# Substitutions in a nanobody against a Death-on-curing protein

The target was a bacterial protein of the Death-on-curing family.

Target sequence: MTLAPVFLTLEQVLEAHREQLSLFGGSDGVRDQGLLDAALAMPRAGFGGQFAHEDIPAMAAAYLFHIVKNHPFFDGNKRVGADVALIFLALNGLKSLLTNEELVSLTLGVAEGRTSKKDATETLRRKTRRLRRGRKRP

Starting nanobody, numbered sequentially along the chain: EVQLVESGGGLVQPGGSLRLSCAASGFSFNISTMSWVRQAPGKGLEWIGRIDLWGEPDYNPSLKSLVTISRDNSKNTLYLQMNSLRAEDTATYYCAREDFMFGAFVYWGQGTTVTVSS

Predicted complex (target, then binder):
Amino acid sequence: MTLAPVFLTLEQVLEAHREQLSLFGGSDGVRDQGLLDAALAMPRAGFGGQFAHEDIPAMAAAYLFHIVKNHPFFDGNKRVGADVALIFLALNGLKSLLTNEELVSLTLGVAEGRTSKKDATETLRRKTRRLRRGRKRP
Amino acid sequence: EVQLVESGGGLVQPGGSLRLSCAASGFSFNISTMSWVRQAPGKGLEWIGRIDLWGEPDYNPSLKSLVTISRDNSKNTLYLQMNSLRAEDTATYYCAREDFMFGAFVYWGQGTTVTVSS
Repeated sequence: MTLAPVFLTLEQVLEAHREQLSLFGGSDGVRDQGLLDAALAMPRAGFGGQFAHEDIPAMAAAYLFHIVKNHPFFDGNKRVGADVALIFLALNGLKSLLTNEELVSLTLGVAEGRTSKKDATETLRRKTRRLRRGRKRP
Repeated sequence: EVQLVESGGGLVQPGGSLRLSCAASGFSFNISTMSWVRQAPGKGLEWIGRIDLWGEPDYNPSLKSLVTISRDNSKNTLYLQMNSLRAEDTATYYCAREDFMFGAFVYWGQGTTVTVSS
């Protein structure tokens, strides 16, 4: 049986945001709480007991895409979207193989409208691998 | 109010062993990648290794056989076990939380000093 996905809490996403501001600067704060809540709901969205996003990489792409496009923070939306997507992969037993340059390119493509959620999903599917079998989930 | 407090340092003879601890608070330790770094007197920072949220470590190849990094999420504590210590291992040892995306150190402590001497 496949384990149920582990999703980030709002508190964990806010921690990620504070960390990105600490490292790279910018104005802190949530610009639009409703848009943040909407973005965080998308990876777990579903109907009839089925997720709308069919696998872990698709859910990670949903985090990236919707945080970036909804722009819920005053600053750091691109960095938070990317960071949260990678954290979500790790929570669910996957490791990103994207270089920093590839991650930046993917994220900018989403922000600028050149990369669809489908394209982001495919990129993450190709650029992840499973962590070692049998390790206990955190 | 993030805090990282290292402990367990002290004087140890060559060939000895030592376990350092790092008590963490003010952040979600259980989902964090954590690192150990050291600085010998008069030298730059040397990365020792990291441990991810699943407990999988990754080590500096030059130190791999001498160190073991572990974590106890129930105690919010990171550990560094060091064996077969030599004079060159004399340093201040720091724990740090890594940014998940880039591996930059977001928070780190004041360190604990290990002196290896006859």

Every structure and binding effect described here was predicted by computation, not measured.

## Trial 1: F100V + M101Q

In the binder's CDR3 loop, Phe100 lay against target Leu86, Ile87 and Ala90, and Met101 against target Arg79, Ala82, Asp83, Leu86 and Leu103. The variant was a poorer predicted binder than the starting design and was dropped. It could not be placed reliably, perhaps because a small valine and a polar glutamine offered less hydrophobic surface.

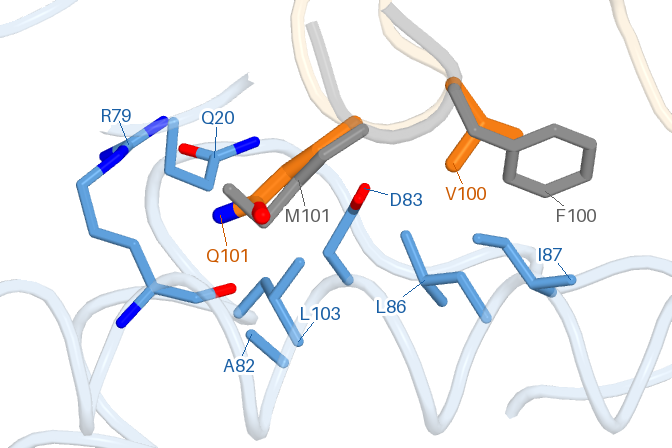
F100V + M101Q near target Asp83, Leu86 and Ile87, with old side chains gray, new ones orange and target residues blue. In every panel, a dashed line is a polar contact in that particular model; the text counts only contacts that most of the models share.

## Trial 2: W54Y + R97H + F100E + V106L

Binder Trp54, in CDR2, hydrogen-bonded to the backbone of target Ala90 and touched the target's C-terminal tail. In CDR3, Arg97 formed a salt bridge with target Glu19, Phe100 covered its hydrophobic patch, and Val106 met target Glu19 and Leu23. Predicted affinity was far lower, so the starting design stayed. No dependable binding mode emerged. Losing a salt bridge and putting a charge against nonpolar residues were both plausible costs.

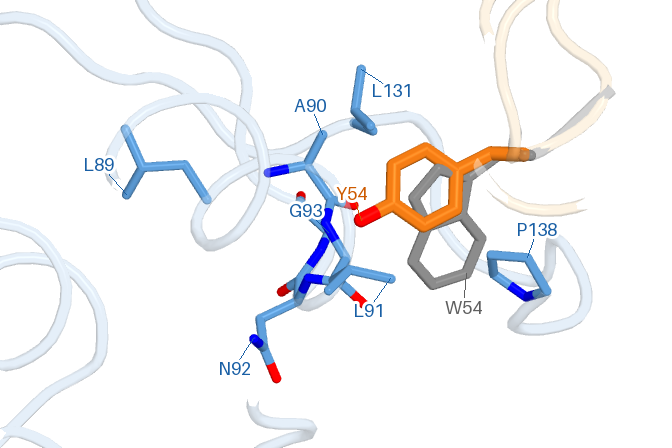
W54Y overlaid on the earlier pose, near target Ala90, Gly93 and Leu131.

## Trial 3: W54Y + F100Y

Binder Trp54 and Phe100, which both contacted target Ala90, became tyrosines. This pair scored above the starting design and was carried forward. Binder Tyr54 hydrogen-bonded to the backbones of target Ala90, Leu91 and Gly93, while binder Tyr100 rested on target Ile87 and Ala90. Adding hydrogen bonds while keeping aromatic rings may have helped, though neither substitution was tested alone.

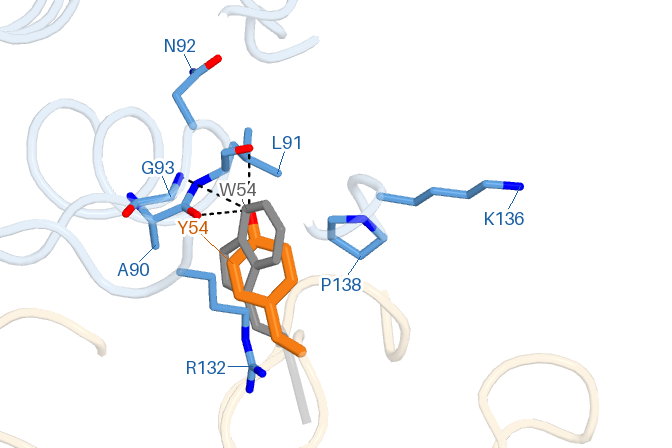
W54Y beside target Ala90, Leu91 and Gly93.

## Trial 4: V106N

Binder Val106 sat against Glu19 and Leu23 on a target helix. Asparagine was computed to be highly unfavorable relative to the best design so far and was not kept. The variant had no reliable placement. Its amide, which is costly to remove from water, probably made a poor partner for the target's leucine.

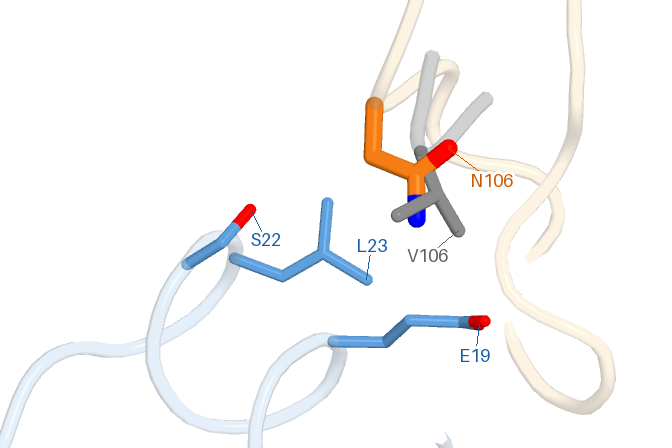
V106N beside target Glu19, Ser22 and Leu23.

## Trial 5: D52W + Y54L + M101T + F102T

In CDR2, Asp52 only grazed target Leu131, and Tyr54 bonded to the target backbone. In CDR3, Met101 lay among target residues including Ala82 and Leu103, and Phe102 touched target Phe24 and Asn100. The combination was a better predicted binder and became the best design so far.

Binder Trp52 now covered target Ala90, Lys95 and Leu131, and binder Leu54 made a main-chain hydrogen bond with target Gly134. Salt bridges appeared from binder Glu56 and Asp58 to target Arg129 and Lys95, respectively. In CDR3, Thr101 retained target Ala82, Asp83 and Leu103, but Thr102 made little contact and Ala104 left target Leu23. The gains around CDR2 may have outweighed these losses.

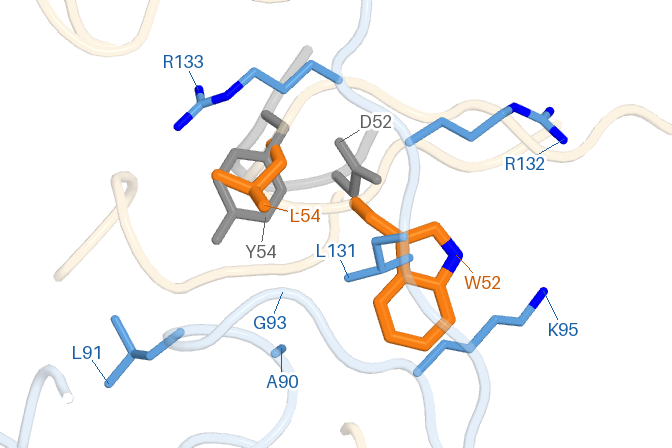
D52W + Y54L near target Ala90, Lys95 and Leu131.

## Trial 6: L53P

Binder Leu53 leaned on target Ala90 and Leu91. With proline, predicted affinity was higher, and the substitution was kept. Binder Pro53 still touched target Ala90, while neighboring Leu54 gave up its bond to target Gly134 and settled on target Leu91. Proline restricts the backbone, so it may have steadied CDR2 in a shape that suited this surface.

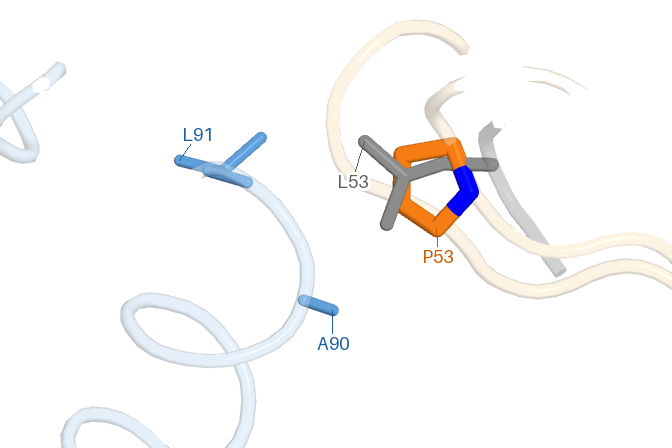
L53P next to target Ala90 and Leu91.

## Trial 7: T101M

Binder Thr101 by now hydrogen-bonded to target Arg79 and touched target Ala82, Asp83 and Leu103. Restoring methionine left predicted affinity about unchanged, so threonine stayed. Methionine reached the same residues without the hydrogen bond, suggesting an even trade between polar contact and packing.

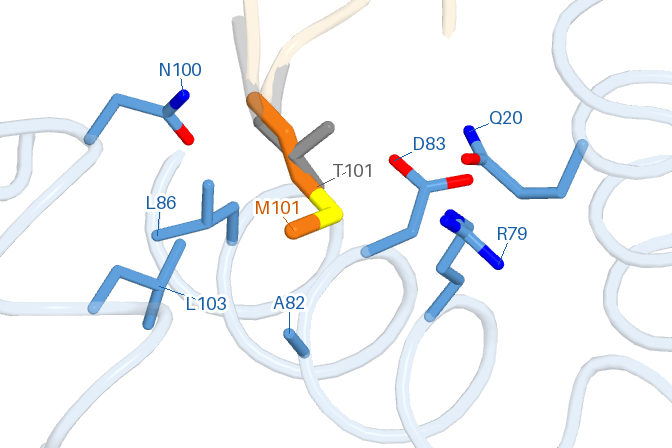
T101M among target Arg79, Ala82, Asp83 and Leu103.

## Trial 8: I31R + T101L + V106E + Y107H

Ile31, in the binder's CDR1, touched target Gln12, Ile87 and Leu91. In CDR3, Thr101 bonded to target Arg79, and Val106 and Tyr107 both met target Glu19. The variant scored far below the best design so far. Its position on the target was uncertain, but arginine at a largely nonpolar site and glutamate beside target Glu19 were likely liabilities.

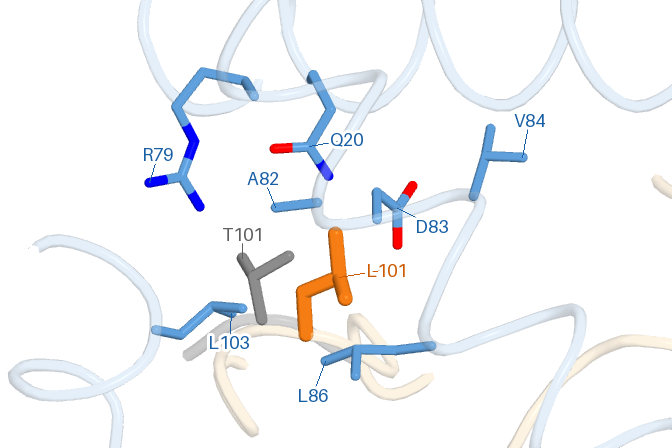
T101L overlaid on the earlier pose, near target Arg79, Asp83 and Leu103.

## Trial 9: Y100W

Binder Tyr100 occupied the patch formed by target Leu86, Ile87 and Ala90. Tryptophan made a much poorer predicted binder, and tyrosine remained. The new ring touched target Leu86 and Lys95 but lost Ile87 and Ala90. Being aromatic was apparently not enough, and the double ring may have been too bulky to sit in the same place.

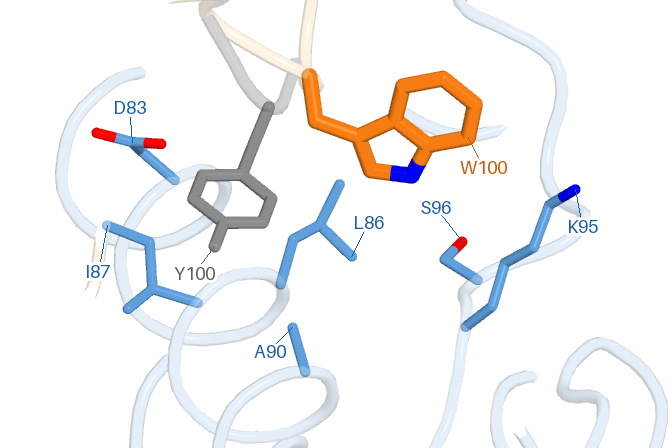
Y100W near target Leu86, Ile87, Ala90 and Lys95.

## Trial 10: N30F + E56W + T102N + F105N

Binder Glu56 lay along target Leu131 and Arg132. The other binder residues made only glancing contacts: Asn30 near target Gln12, Thr102 near target Phe24, and Phe105 near target Leu23. Together, the substitutions were computed to be strongly unfavorable and were discarded. No trustworthy complex resulted, and the old contacts did not reveal which change was responsible.

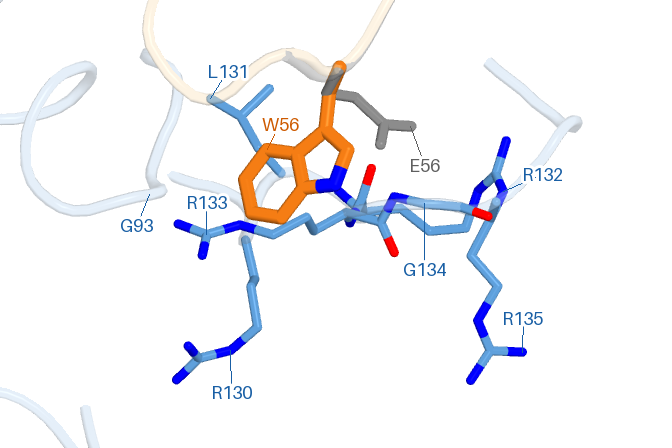
E56W overlaid on the earlier pose, beside target Leu131, Arg132 and Arg133.

## Trial 11: W52D + L54W

These substitutions restored starting residues where binder Trp52 covered target Ala90, Lys95 and Leu131, and binder Leu54 touched target Leu91 and Arg133. Predicted affinity fell sharply, and neither reversion was kept. The binder could not be positioned with confidence. Losing the packing of its Trp52 was a plausible cause, although Trp54 might also have fitted poorly in a loop that now held Pro53.

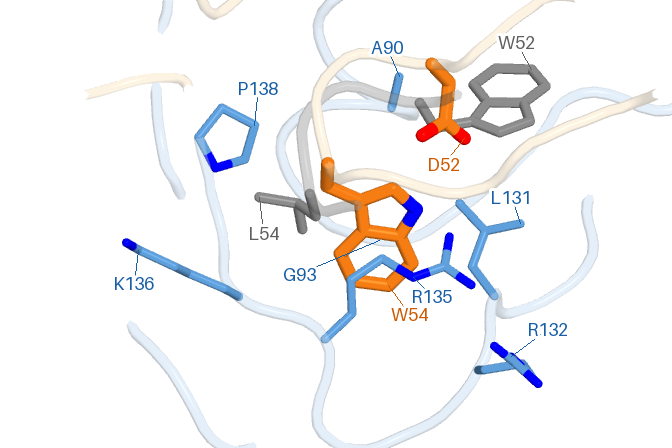
W52D + L54W near target Ala90, Gly93 and Leu131.

## Trial 12: E56D

Binder Glu56, resting on target Leu131 and Arg132, was shortened by one carbon. The variant scored about level with the best design so far, which stayed in place. Aspartate kept those contacts, reached target Arg133 and hydrogen-bonded to the backbone of both arginines. Extra bonds to a possibly flexible tail may have been worth little.

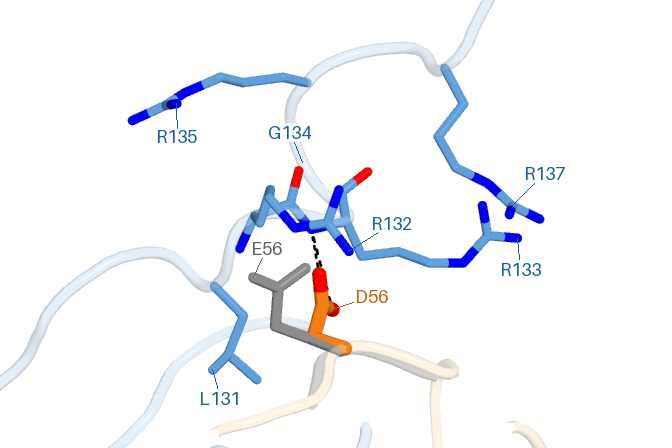
E56D alongside target Leu131, Arg132 and Arg133.

## Trial 13: S28K + E56D

Binder Ser28 held target Glu15 through backbone and side-chain hydrogen bonds, and binder Glu56 met target Leu131 and Arg132. The pair lowered predicted affinity and was set aside. Binder Lys28 still touched target Glu15 but kept only the backbone bond, while binder Asp56 retained glutamate's partners. Elsewhere, binder Pro53 gained target Leu91 and binder Val106 lost target Glu19. Since E56D alone was about neutral, S28K was the likelier cause: an opposite charge apparently did not replace serine's hydrogen bond.

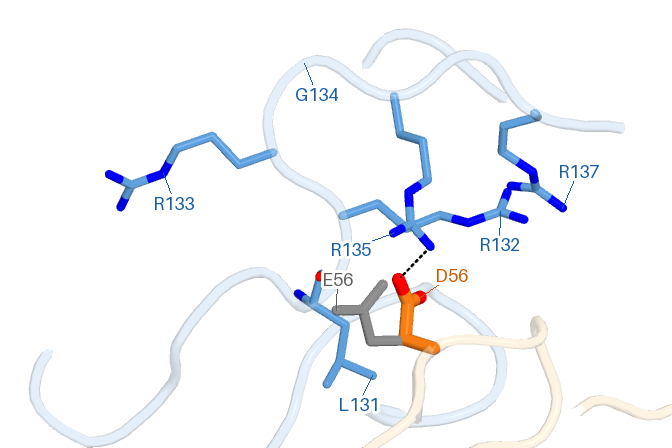
E56D with the target's tail, including Leu131, Arg132 and Arg133.

## Trial 14: E56V + D99R + Y100W + T101A

Binder Asp99 hydrogen-bonded to target Gln20 and touched target Leu23, but sat near the like charge of target Asp83. Binder Glu56 met the target's tail, Tyr100 its hydrophobic patch, and Thr101 its Arg79. This variant was a far poorer predicted binder and went no further.

Binder Arg99 formed salt bridges with target Glu19 and Asp83, and binder Val56 stayed on the tail. However, binder Trp100 moved to target Gln20, Arg79 and Leu103, and binder Ala101 made scant contact. The new bridges probably could not offset leaving the hydrophobic patch, consistent with the result for Y100W alone.

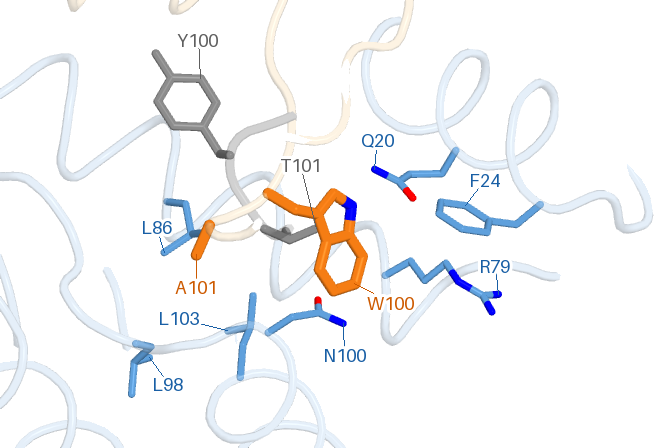
Y100W + T101A near target Gln20, Arg79 and Leu103, with the old binder overlaid on the new pose.

## Trial 15: F27P + Y107I

Binder Phe27 only brushed target Glu15 and Glu19, while binder Tyr107 rested on the latter. The pair was computed to be roughly neutral and was not adopted. Binder Pro27 met target Glu11 and Glu15 and made a backbone hydrogen bond with target Gln12. Binder Ile107 hardly reached target Glu19, and binder Asp58 lost its salt bridge to target Lys95. These and other gains and losses may have canceled.

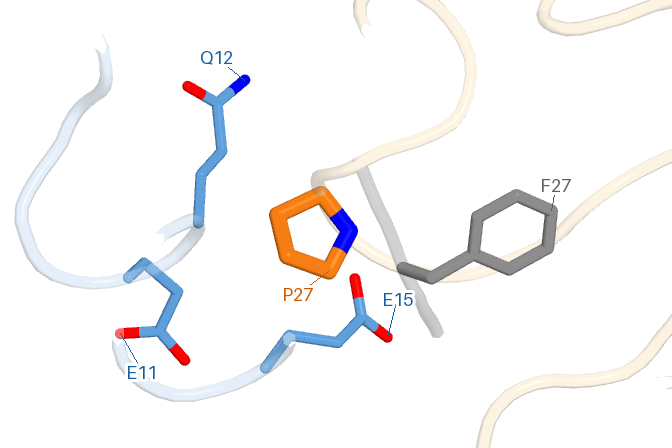
F27P near target Glu11, Gln12 and Glu15, with the old binder overlaid on the new pose.

## The final design

The best design overall came from trial 6 and carried D52W + L53P + W54L + F100Y + M101T + F102T. It scored far above the starting nanobody, and its interface was predicted with confidence.

Final sequence: EVQLVESGGGLVQPGGSLRLSCAASGFSFNISTMSWVRQAPGKGLEWIGRIWPLGEPDYNPSLKSLVTISRDNSKNTLYLQMNSLRAEDTATYYCAREDYTTGAFVYWGQGTTVTVSS

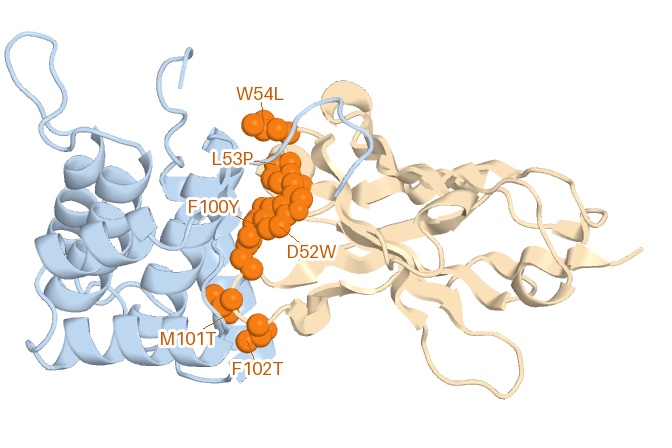
The final complex, with the target pale blue, the binder pale orange and side chains that differ from the start as orange spheres.

## What this target wants from a binder

The predictions favored covering the target's hydrophobic helix surface at Leu86, Ile87, Ala90 and Leu91. On the binder, that meant a single aromatic ring at position 100, nonpolar Ile31, and the CDR2 combination of Trp52, Pro53 and Leu54. Binder Val106 supplied another nonpolar contact at target Leu23.

Around this core, the favored design paired binder Ser28 with target Glu15, binder Arg97 with target Glu19, binder Asp99 with target Gln20, and binder Asp58 with target Lys95. Binder position 56 accepted either acidic residue, and position 101 either threonine or methionine.

The clearest things to avoid in the binder were tryptophan at 100 and asparagine at 106. With less certainty, because they came in combinations, the predictions also disfavored lysine at 28, charges at 31, 100 or 106, and restoring Asp52 together with Trp54.